Reshaping an antibody interface against an archaeal oxidoreductase

This site posed a mixed chemical problem: greasy side chains, which favor burial, lay on helices and loops beside charged ones, which are costly to take out of water. The target was an oxidoreductase sequence from an unclassified Candidatus Bathyarchaeota archaeon, and the binder was an antibody Fv. Every structure and binding effect described here was computed rather than measured.

Target: MAMTLDLSGLVCPVPLVRSRKAMENMEPGDVLEIIVDSEDSRVNILMAAKELSLEIKRATRDAEGRWHIIVRKG

Starting Fv: VH: EVQLLESGGGLVQPGGSLRLSCAASGFSLSNLHINWVRQAPGKGLEWVSSIQGLGGKTYYADSVKGRFTISRDNSKNTLYLQMNSLRAEDTAVYYCAGFDSSLFMYVWGQGTTVTVSS VL: DIQMTQSPSSLSASVGDRVTITCRSSQRVSEGLNWYQQKPGKAPKLLIFVADNLNSGVPSRFRGSGSETDFTLTISGLQPEDSATYYCQQTRRYRRTFGGGTKVEIK

Co-folded model of the target and the binder:
């Protein structure tokens, strides 16, 4: 299952708390896209994904300066 | 033990200056999103200022903008609030508080009292 | 700034009651809302963060709900130690404004 969680415009700790909850609820085979627009959120979300043993498929910046973080649960 | 400890409060005359400190122990301030919050006697909580963890961008309530400056010294693991041109309405208990992403928890200080009176 | 309106401003209830406190924001805050408990002479204590996340060590009788602009703190089975003033705070923006508070008294 694929899902997008757009957290742009939100400030710490909201992006981390919401993204961690979504990542914790992933089932094997799920793909989650997380969109944030701050370096703080990017760093913290990538760290949380590693702690939850998720595969980080992509972490790239778009033309508007927003980060798109794509994680998958194996 | 994770702790935030405020200091530097006291009695000061209107128009004076005071610098508050908020020392962190048991964790690093470097990535903490941290705020100063105040509470005047018998009143509710009022947000005063914030500093972003990464990048260090600062924000101020309109009531203090131009008079107060929030800053952080990571080498001393300490947050500061420089308060200039103090007014009677700045009288309050000042708390530092923030969310630590690594600990995934909120941390609050005990407060320090500032009294601005003639 | 985002204004936060709490209601009621005060209430009185008995041990065992269900108590509901509401908080409305002037703008959408997308679950960026915290609830605090404060007893006289003490620093505020965080109860709920990001709308419905119970802080560590907080009794399960406290529950947060709501999203966007309308939020609720519910205390199920009120206890004597719950006598306090409760504040909401929006955390959608770095300008983290508070509600005016709700004083809860035990009959």
């Amino acid at each position: 299952m694929a899902m997008t969680l757009d957290l742009s415009g939100l400030v710490c700790p909201v992006p981390l708390v919401r993204s961690r909850k979504a990542m914790e609820n992933m089932e094997p085979g799920d793909v989650l896209e997380i969109i944030v627009d701050s370096e703080d959120s990017r760093v913290n979300i990538l760290m949380a994904a590693k702690e939850l043993s998720l595969e980080i498929k992509r972490a790239t910046r778009d033309a508007e300066g927003r980060w798109h973080i794509i994680v998958r649960k194996g | 033990e994770v702790q935030l400890l405020e200091s530097g409060g006291g009695l000061v005359q209107p128009g004076g200056s005071l610098r508050l400190s908020c020392a962190a122990s048991g964790f690093s301030l470097s990535n903490l999103h941290i705020n100063w919050v105040r509470q005047a006697p018998g009143k509710g909580l009022e947000w005063v200022s914030s500093i972003q963890g990464l990048g260090g961008k600062t924000y101020y309530a309109d009531s203090v903008k131009g008079r107060f400056t929030i800053s952080r010294d990571n080498s001393k693991n300490t947050l500061y609030l420089q308060m200039n041109s103090l007014r009677a309405e700045d009288t309050a208990v000042y708390y530092c508080a923030g969310f630590d992403s690594s600990l995934f928890m909120y941390v609050w200080g005990q407060g320090t009292t500032v009294t601005v009176s003639s | 700034d985002i204004q936060m309106t709490q209601s009621p401003s005060s209430l009185s209830a008995s041990v065992g009651d269900r108590v509901t406190i509401t908080c409305r924001s002037s703008q959408r805050v997308s679950e960026g809302l915290n609830w605090y408990q404060q007893k006289p002479g003490k620093a505020p204590k965080l109860l709920i963060f990001v709308a419905d996340n119970l802080n560590s060590g907080v009794p399960s009788r406290f529950r947060g709900s709501g999203s966007e602009t309308d939020f609720t703190l519910t205390i199920s089975g009120l206890q004597p130690e719950d006598s306090a003033t409760y504040y909401c705070q929006q955390t959608r923006r770095y300008r983290r404004t508070f509600g005016g508070g709700t004083k809860v008294e035990i009959k």

Numbering is sequential along each chain. H: and L: mark the antibody's heavy and light chains, and residues without a prefix belong to the target. Each mutant was built on the current lead, initially the starting Fv, and compared with it.

In a word, the prediction for L:Glu31Ser/L:Arg93Tyr was worse. L:Glu31 in CDR-L1 had formed a salt bridge with Arg18, whereas the short, neutral serine made no steady contact. Position L:93 only grazed Val11 with either side chain. The lost charge pair may have contributed, with nothing gained to offset it.

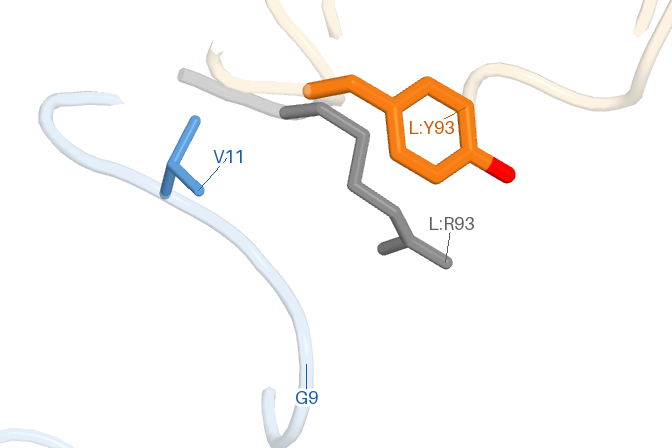
L:Arg93Tyr is shown near Gly9 and Val11, with the old side chain gray, the new one orange and target residues blue. Only one of the repeated predictions is pictured each time, with dashes for its possible hydrogen bonds; some don't hold up in repeat predictions, and the text doesn't count them.

Relative to the current lead, H:Leu54Tyr/H:Ser101Arg seemed in the model to leave complex formation unaffected. In CDR-H2, tyrosine kept leucine's contacts with Glu39, Asp40 and Val43. In CDR-H3, arginine gave up serine's hydrogen bond to Asn44 but reached Leu16 and Met47 and paired with Glu51, while H:Phe104 lost Leu16. Gains and losses perhaps cancelled, and the lead stood.

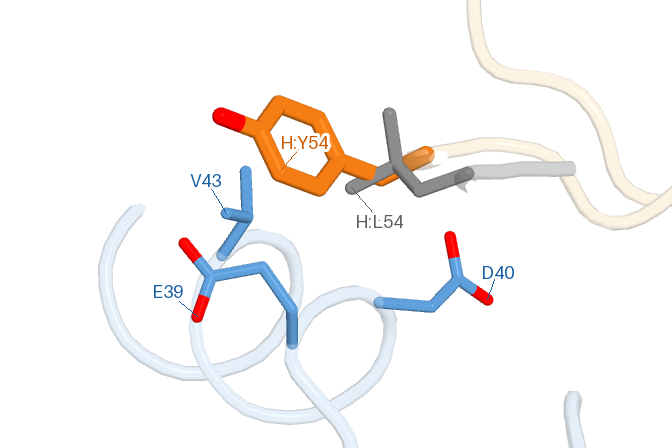
H:Leu54Tyr is shown with Glu39, Asp40 and Val43.

The predicted effect of H:Ser102Ile/L:Glu31Lys on target engagement was negligible, so neither was kept. Isoleucine packed against Met47, which serine had scarcely reached, and L:Ser30 settled against Leu10. Lysine, like-charged with Arg18, abolished the salt bridge. That bridge was thus apparently either a modest contributor or replaceable by nonpolar packing.

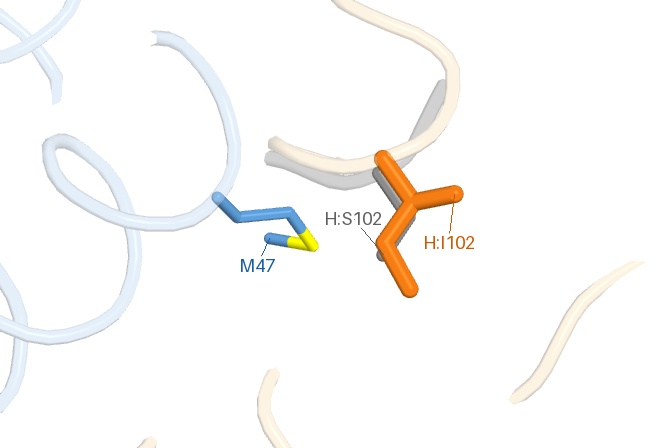
H:Ser102Ile is shown with Met47.

Had the binder taken on H:Gly53His/H:Tyr106Ile, the expected result was a loss of binding. Histidine packed on Asp40, which glycine had only brushed, and H:Phe99 gained Leu16. However, isoleucine lost the tyrosine's contact with Pro13. Aromatic rings stack well on proline, but either substitution could have been responsible.

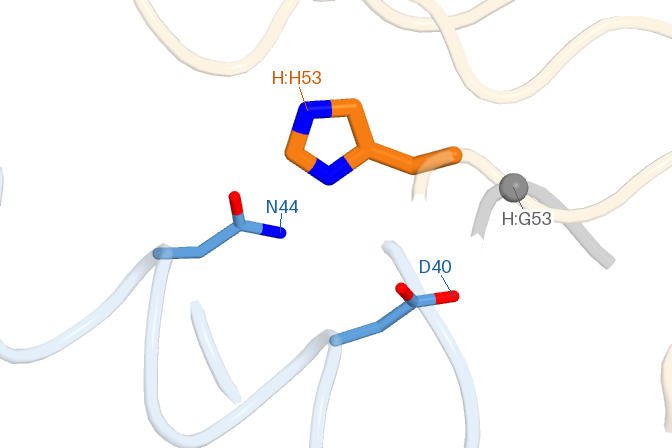
H:Gly53His is shown with Asp40 and Asn44.

With H:Gln52Tyr/L:Ser30Ile, the modelled interaction was essentially unaffected, and the lead stayed. Tyrosine lost glutamine's faint contacts with Ser38 and Asp40, and isoleucine remained as marginal to Leu10 as serine had been. H:Leu54 also lost Val43 and its backbone hydrogen bond to Asp40. Extra bulk at the rim had bought no new packing.

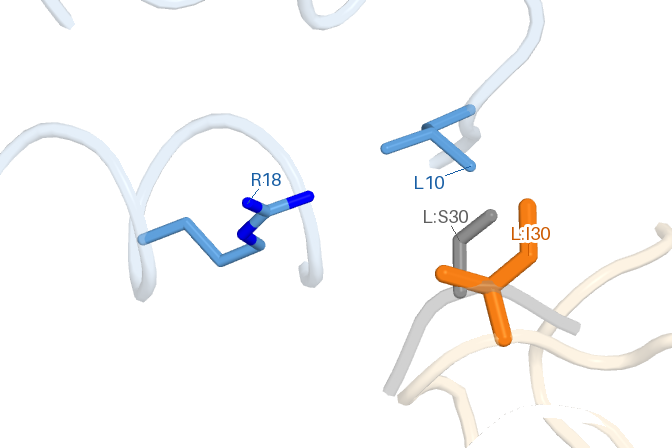
L:Ser30Ile is shown with Leu10 and Arg18.

The computed verdict on H:His33Asn/H:Phe104Trp/L:Asn53Tyr/L:Tyr94Ile was worse. In CDR-H1, asparagine kept Cys12 but lost histidine's packing and hydrogen bond with Asp40, and the bond from H:Ser101 to Asn44 also vanished. L:Ile94 largely withdrew from Val11. Tryptophan merely preserved contacts with Leu16, Val17 and Arg20, and the new packing of L:Tyr53 on Val17 apparently did not compensate.

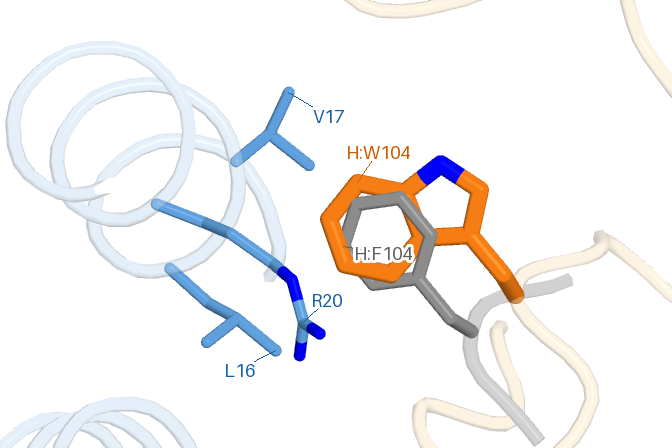
H:Phe104Trp is shown with Leu16, Val17 and Arg20.

Against the current lead, H:Leu54Ile/H:Ser102Arg/H:Phe104Tyr/L:Tyr94His was predicted to favor complex formation, and all four were carried forward. Arginine packed on Met47, plausibly through its long aliphatic stem. The other substitutions preserved their partners: Glu39, Asp40 and Val43 for H:Ile54; Leu16, Val17 and Arg20 for H:Tyr104; and Val11 for L:His94. The mutant added packing without sacrificing any, though no single substitution could be credited.

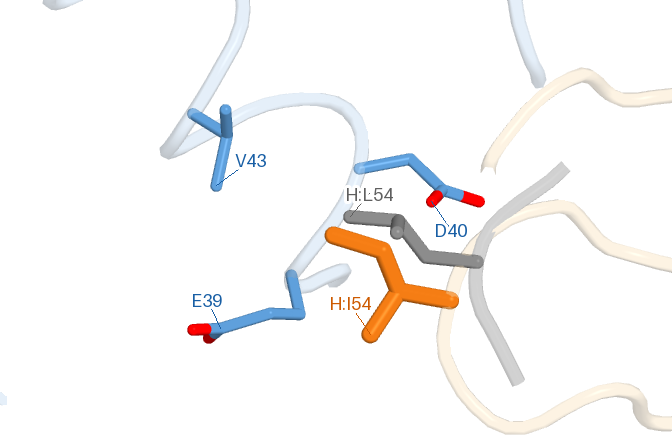
H:Leu54Ile is shown with Glu39, Asp40 and Val43.

For H:Gly53Leu/L:Thr91Ile, modelled target engagement was improved, giving a new lead. Leucine kept the backbone hydrogen bond that glycine now made to Asp40 and added side-chain packing there. In CDR-L3, threonine had only skimmed Val11 and Val14, whereas isoleucine packed on Pro13 and Val14. Replacing a hydroxyl with hydrocarbon probably suited this nonpolar patch.

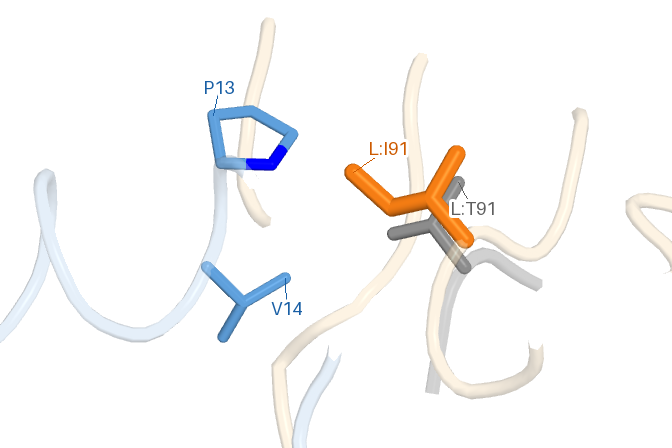
L:Thr91Ile is shown with Pro13 and Val14.

Giving the binder H:Leu53Met/H:Ser101Val brought a predicted improvement in binding, and both were kept. Flexible methionine held the Asp40 contacts and extended to Asn44. Valine surrendered serine's hydrogen bond to Asn44 but packed on both that residue and Leu16. A hydrogen bond that water can also supply may have been worth less than covering a leucine.

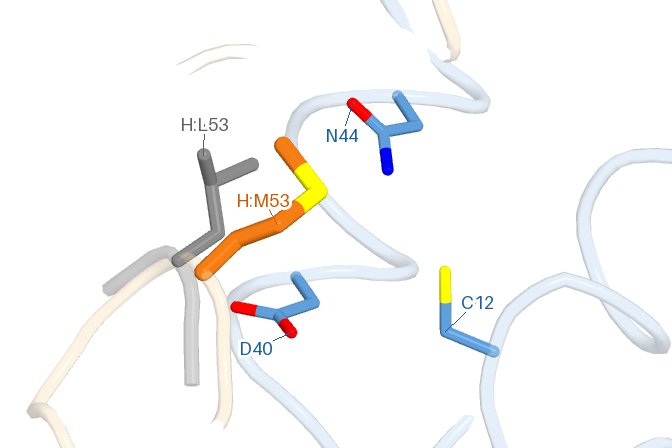
H:Leu53Met is shown with Cys12, Asp40 and Asn44.

Under H:Met53Ala/H:Asp100His, interaction with the target was computed to be disfavored. Alanine retained the backbone bond to Asp40 but lost the packing on Asp40 and Asn44. Position H:100 made no steady contact either way. This pointed to the value of a long side chain at H:53, although an indirect effect on CDR-H3 remained possible.

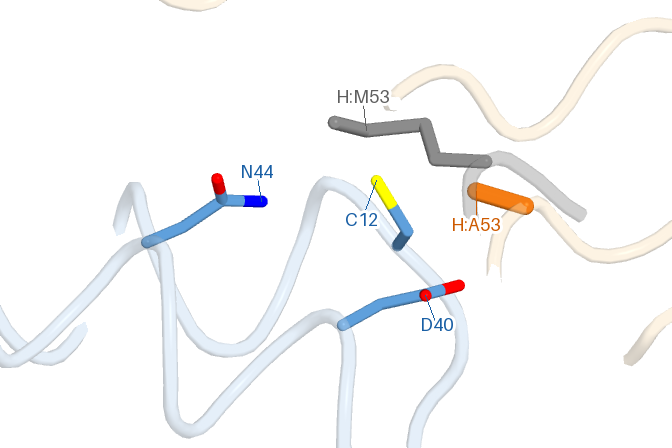
H:Met53Ala is shown with Cys12, Asp40 and Asn44.

Summed up briefly, the prediction for H:Tyr104Arg/H:Tyr106Arg/L:Ser30Gly/L:Phe49His was far worse. No reliable bound arrangement emerged, so the new contacts could not be read. The replaced aromatics, including framework residue L:Phe49, had covered Pro13, Leu16, Val17 and Arg20. Putting polar or positive groups against this greasy, arginine-flanked surface was a likely cause.

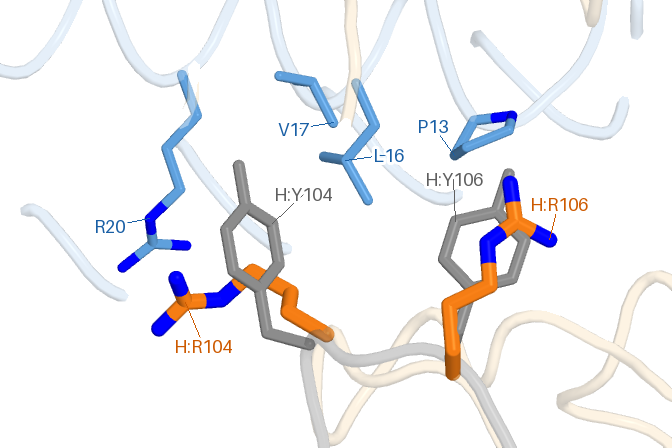
H:Tyr104Arg and H:Tyr106Arg are shown with Pro13, Leu16, Val17 and Arg20.

Compared with the current lead, H:Tyr104His/L:Arg96Tyr seemed in the model to disfavor complex formation. The smaller, more polar histidine kept Arg20 but released Leu16 and Val17, and H:Tyr106 lost Pro13. L:Tyr96 preserved arginine's hydrogen bond to the Cys12 backbone and added Val11, while H:Arg102 paired with Glu51. Those gains apparently could not repay the lost hydrophobic cover.

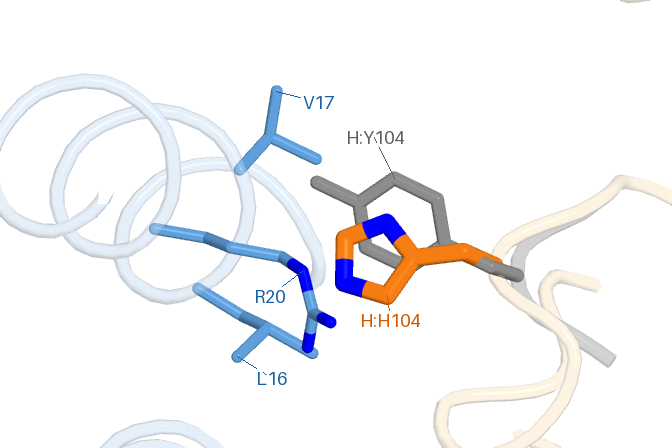
H:Tyr104His is shown with Leu16, Val17 and Arg20.

The effect of H:Phe99Leu/L:Asn53Ala on predicted engagement was a large reduction. Leucine still packed on Pro13, alanine lost only faint contacts with Val17 and Lys21, and H:Tyr106 slipped off Pro13. These small changes did not explain so large a drop, although the phenylalanine ring may have helped to support CDR-H3.

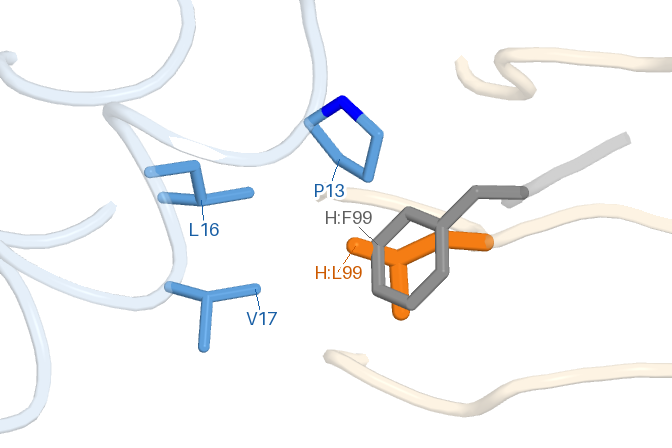
H:Phe99Leu is shown with Pro13, Leu16 and Val17.

When the binder took on H:Leu32Ile/L:Asp52Tyr, the expected result was better binding, and this mutant became the lead. Neither new residue steadily touched the target, and the CDR-L2 salt bridge to Lys21 disappeared. Elsewhere, H:Arg102 paired with Glu51, L:Ser30 packed on Leu10, and H:Tyr106 left Pro13. The benefit was presumably indirect, and neither lost contact appeared essential.

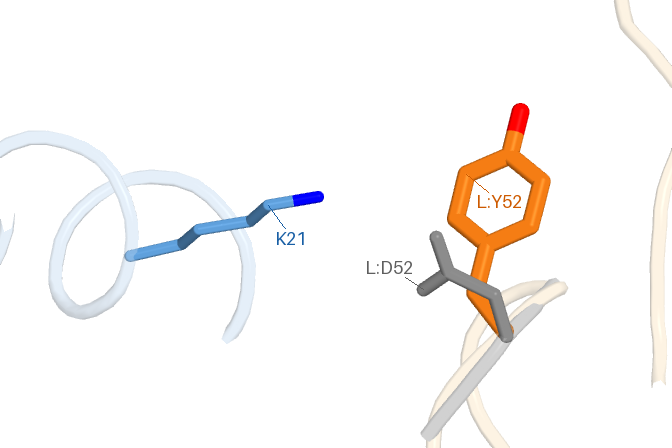
L:Asp52Tyr is shown with Lys21.

With L:Asn55Gln/L:Arg93Ile, the modelled interaction was favored, and both were retained. Position L:55 stayed out of contact, and L:93 still only grazed Val11. Neighboring L:Arg92, however, exchanged a hydrogen bond to the Gly9 backbone for a backbone-to-backbone bond with Val11. Beta-branched isoleucine may have encouraged an extended loop conformation suited to that pairing.

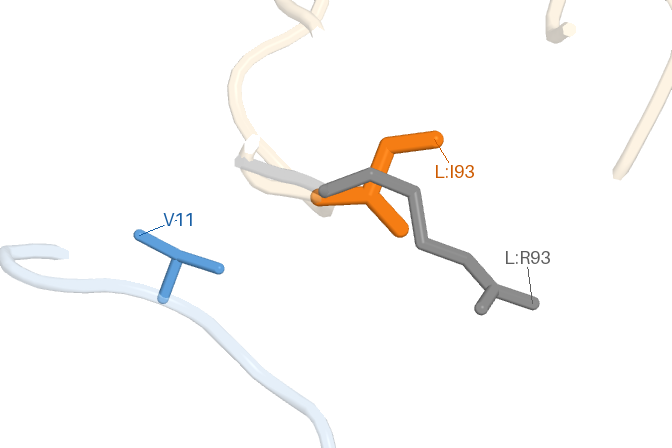
L:Arg93Ile is shown with Val11.

In short, the prediction for H:Val101Thr/H:Tyr104Glu was far worse. Threonine regained a hydrogen bond to Asn44 but lost Met47, which valine had come to touch. Glutamate formed a salt bridge with Arg20 but abandoned Leu16 and Val17. L:Arg92 reverted to Gly9, L:Ser30 left Leu10, and H:His33 lost a hydrogen bond to the Cys12 backbone. The new polar pairs seemed a poor exchange for nonpolar burial.

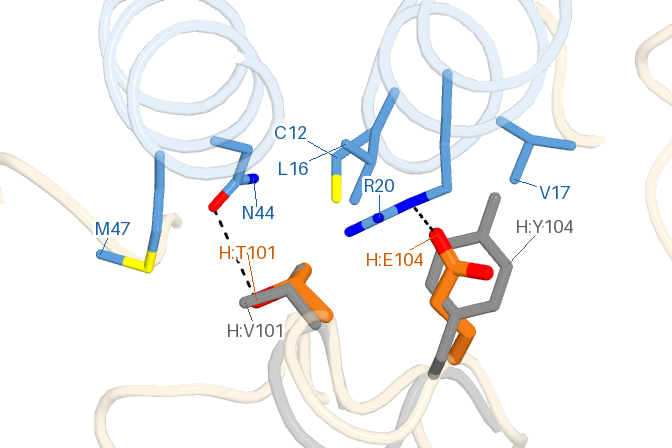
H:Val101Thr and H:Tyr104Glu are shown with Cys12, Leu16, Val17, Arg20, Asn44 and Met47.

The best design overall carried H:Leu32Ile/H:Gly53Met/H:Leu54Ile/H:Ser101Val/H:Ser102Arg/H:Phe104Tyr and L:Asp52Tyr/L:Asn55Gln/L:Thr91Ile/L:Arg93Ile/L:Tyr94His. It was predicted to bind far better than the starting Fv, with a confidently modelled interface.

Final Fv: VH: EVQLLESGGGLVQPGGSLRLSCAASGFSLSNIHINWVRQAPGKGLEWVSSIQMIGGKTYYADSVKGRFTISRDNSKNTLYLQMNSLRAEDTAVYYCAGFDVRLYMYVWGQGTTVTVSS VL: DIQMTQSPSSLSASVGDRVTITCRSSQRVSEGLNWYQQKPGKAPKLLIFVAYNLQSGVPSRFRGSGSETDFTLTISGLQPEDSATYYCQQIRIHRRTFGGGTKVEIK

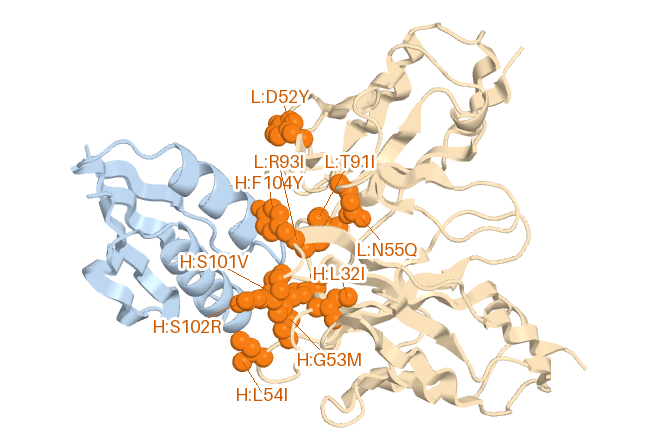
The whole final complex is shown with the target pale blue, the binder pale orange and side chains that differ from the start as orange spheres.

The predictions favored, above all, covering the target's nonpolar stretch from Pro13 to Val17. That meant phenylalanine at H:99 and isoleucine at L:91 against Pro13, tyrosine or phenylalanine at H:104 over Leu16 and Val17, and L:Phe49 and L:Val50 beside Val17. Along the helix from Glu39 to Met47, they favored a long nonpolar side chain at H:53, aliphatic residues at H:54 and H:101, and enough reach at H:102 to meet Met47.

The favored polar contacts mostly involved backbone: H:53 and H:54 bonded to Asp40 through their own main chain, while H:His33, L:Arg96 and L:Arg92 held the target's main chain at Cys12 and Val11. The salt bridge from L:Glu31 to Arg18 persisted, whereas the one to Lys21 was dispensable. Because substitutions always came in groups, these preferences remained inferences. The changes to avoid, by these predictions, were charged or small polar residues at H:104, shrinking H:53 or H:99, and trading hydrophobic cover for an extra salt bridge.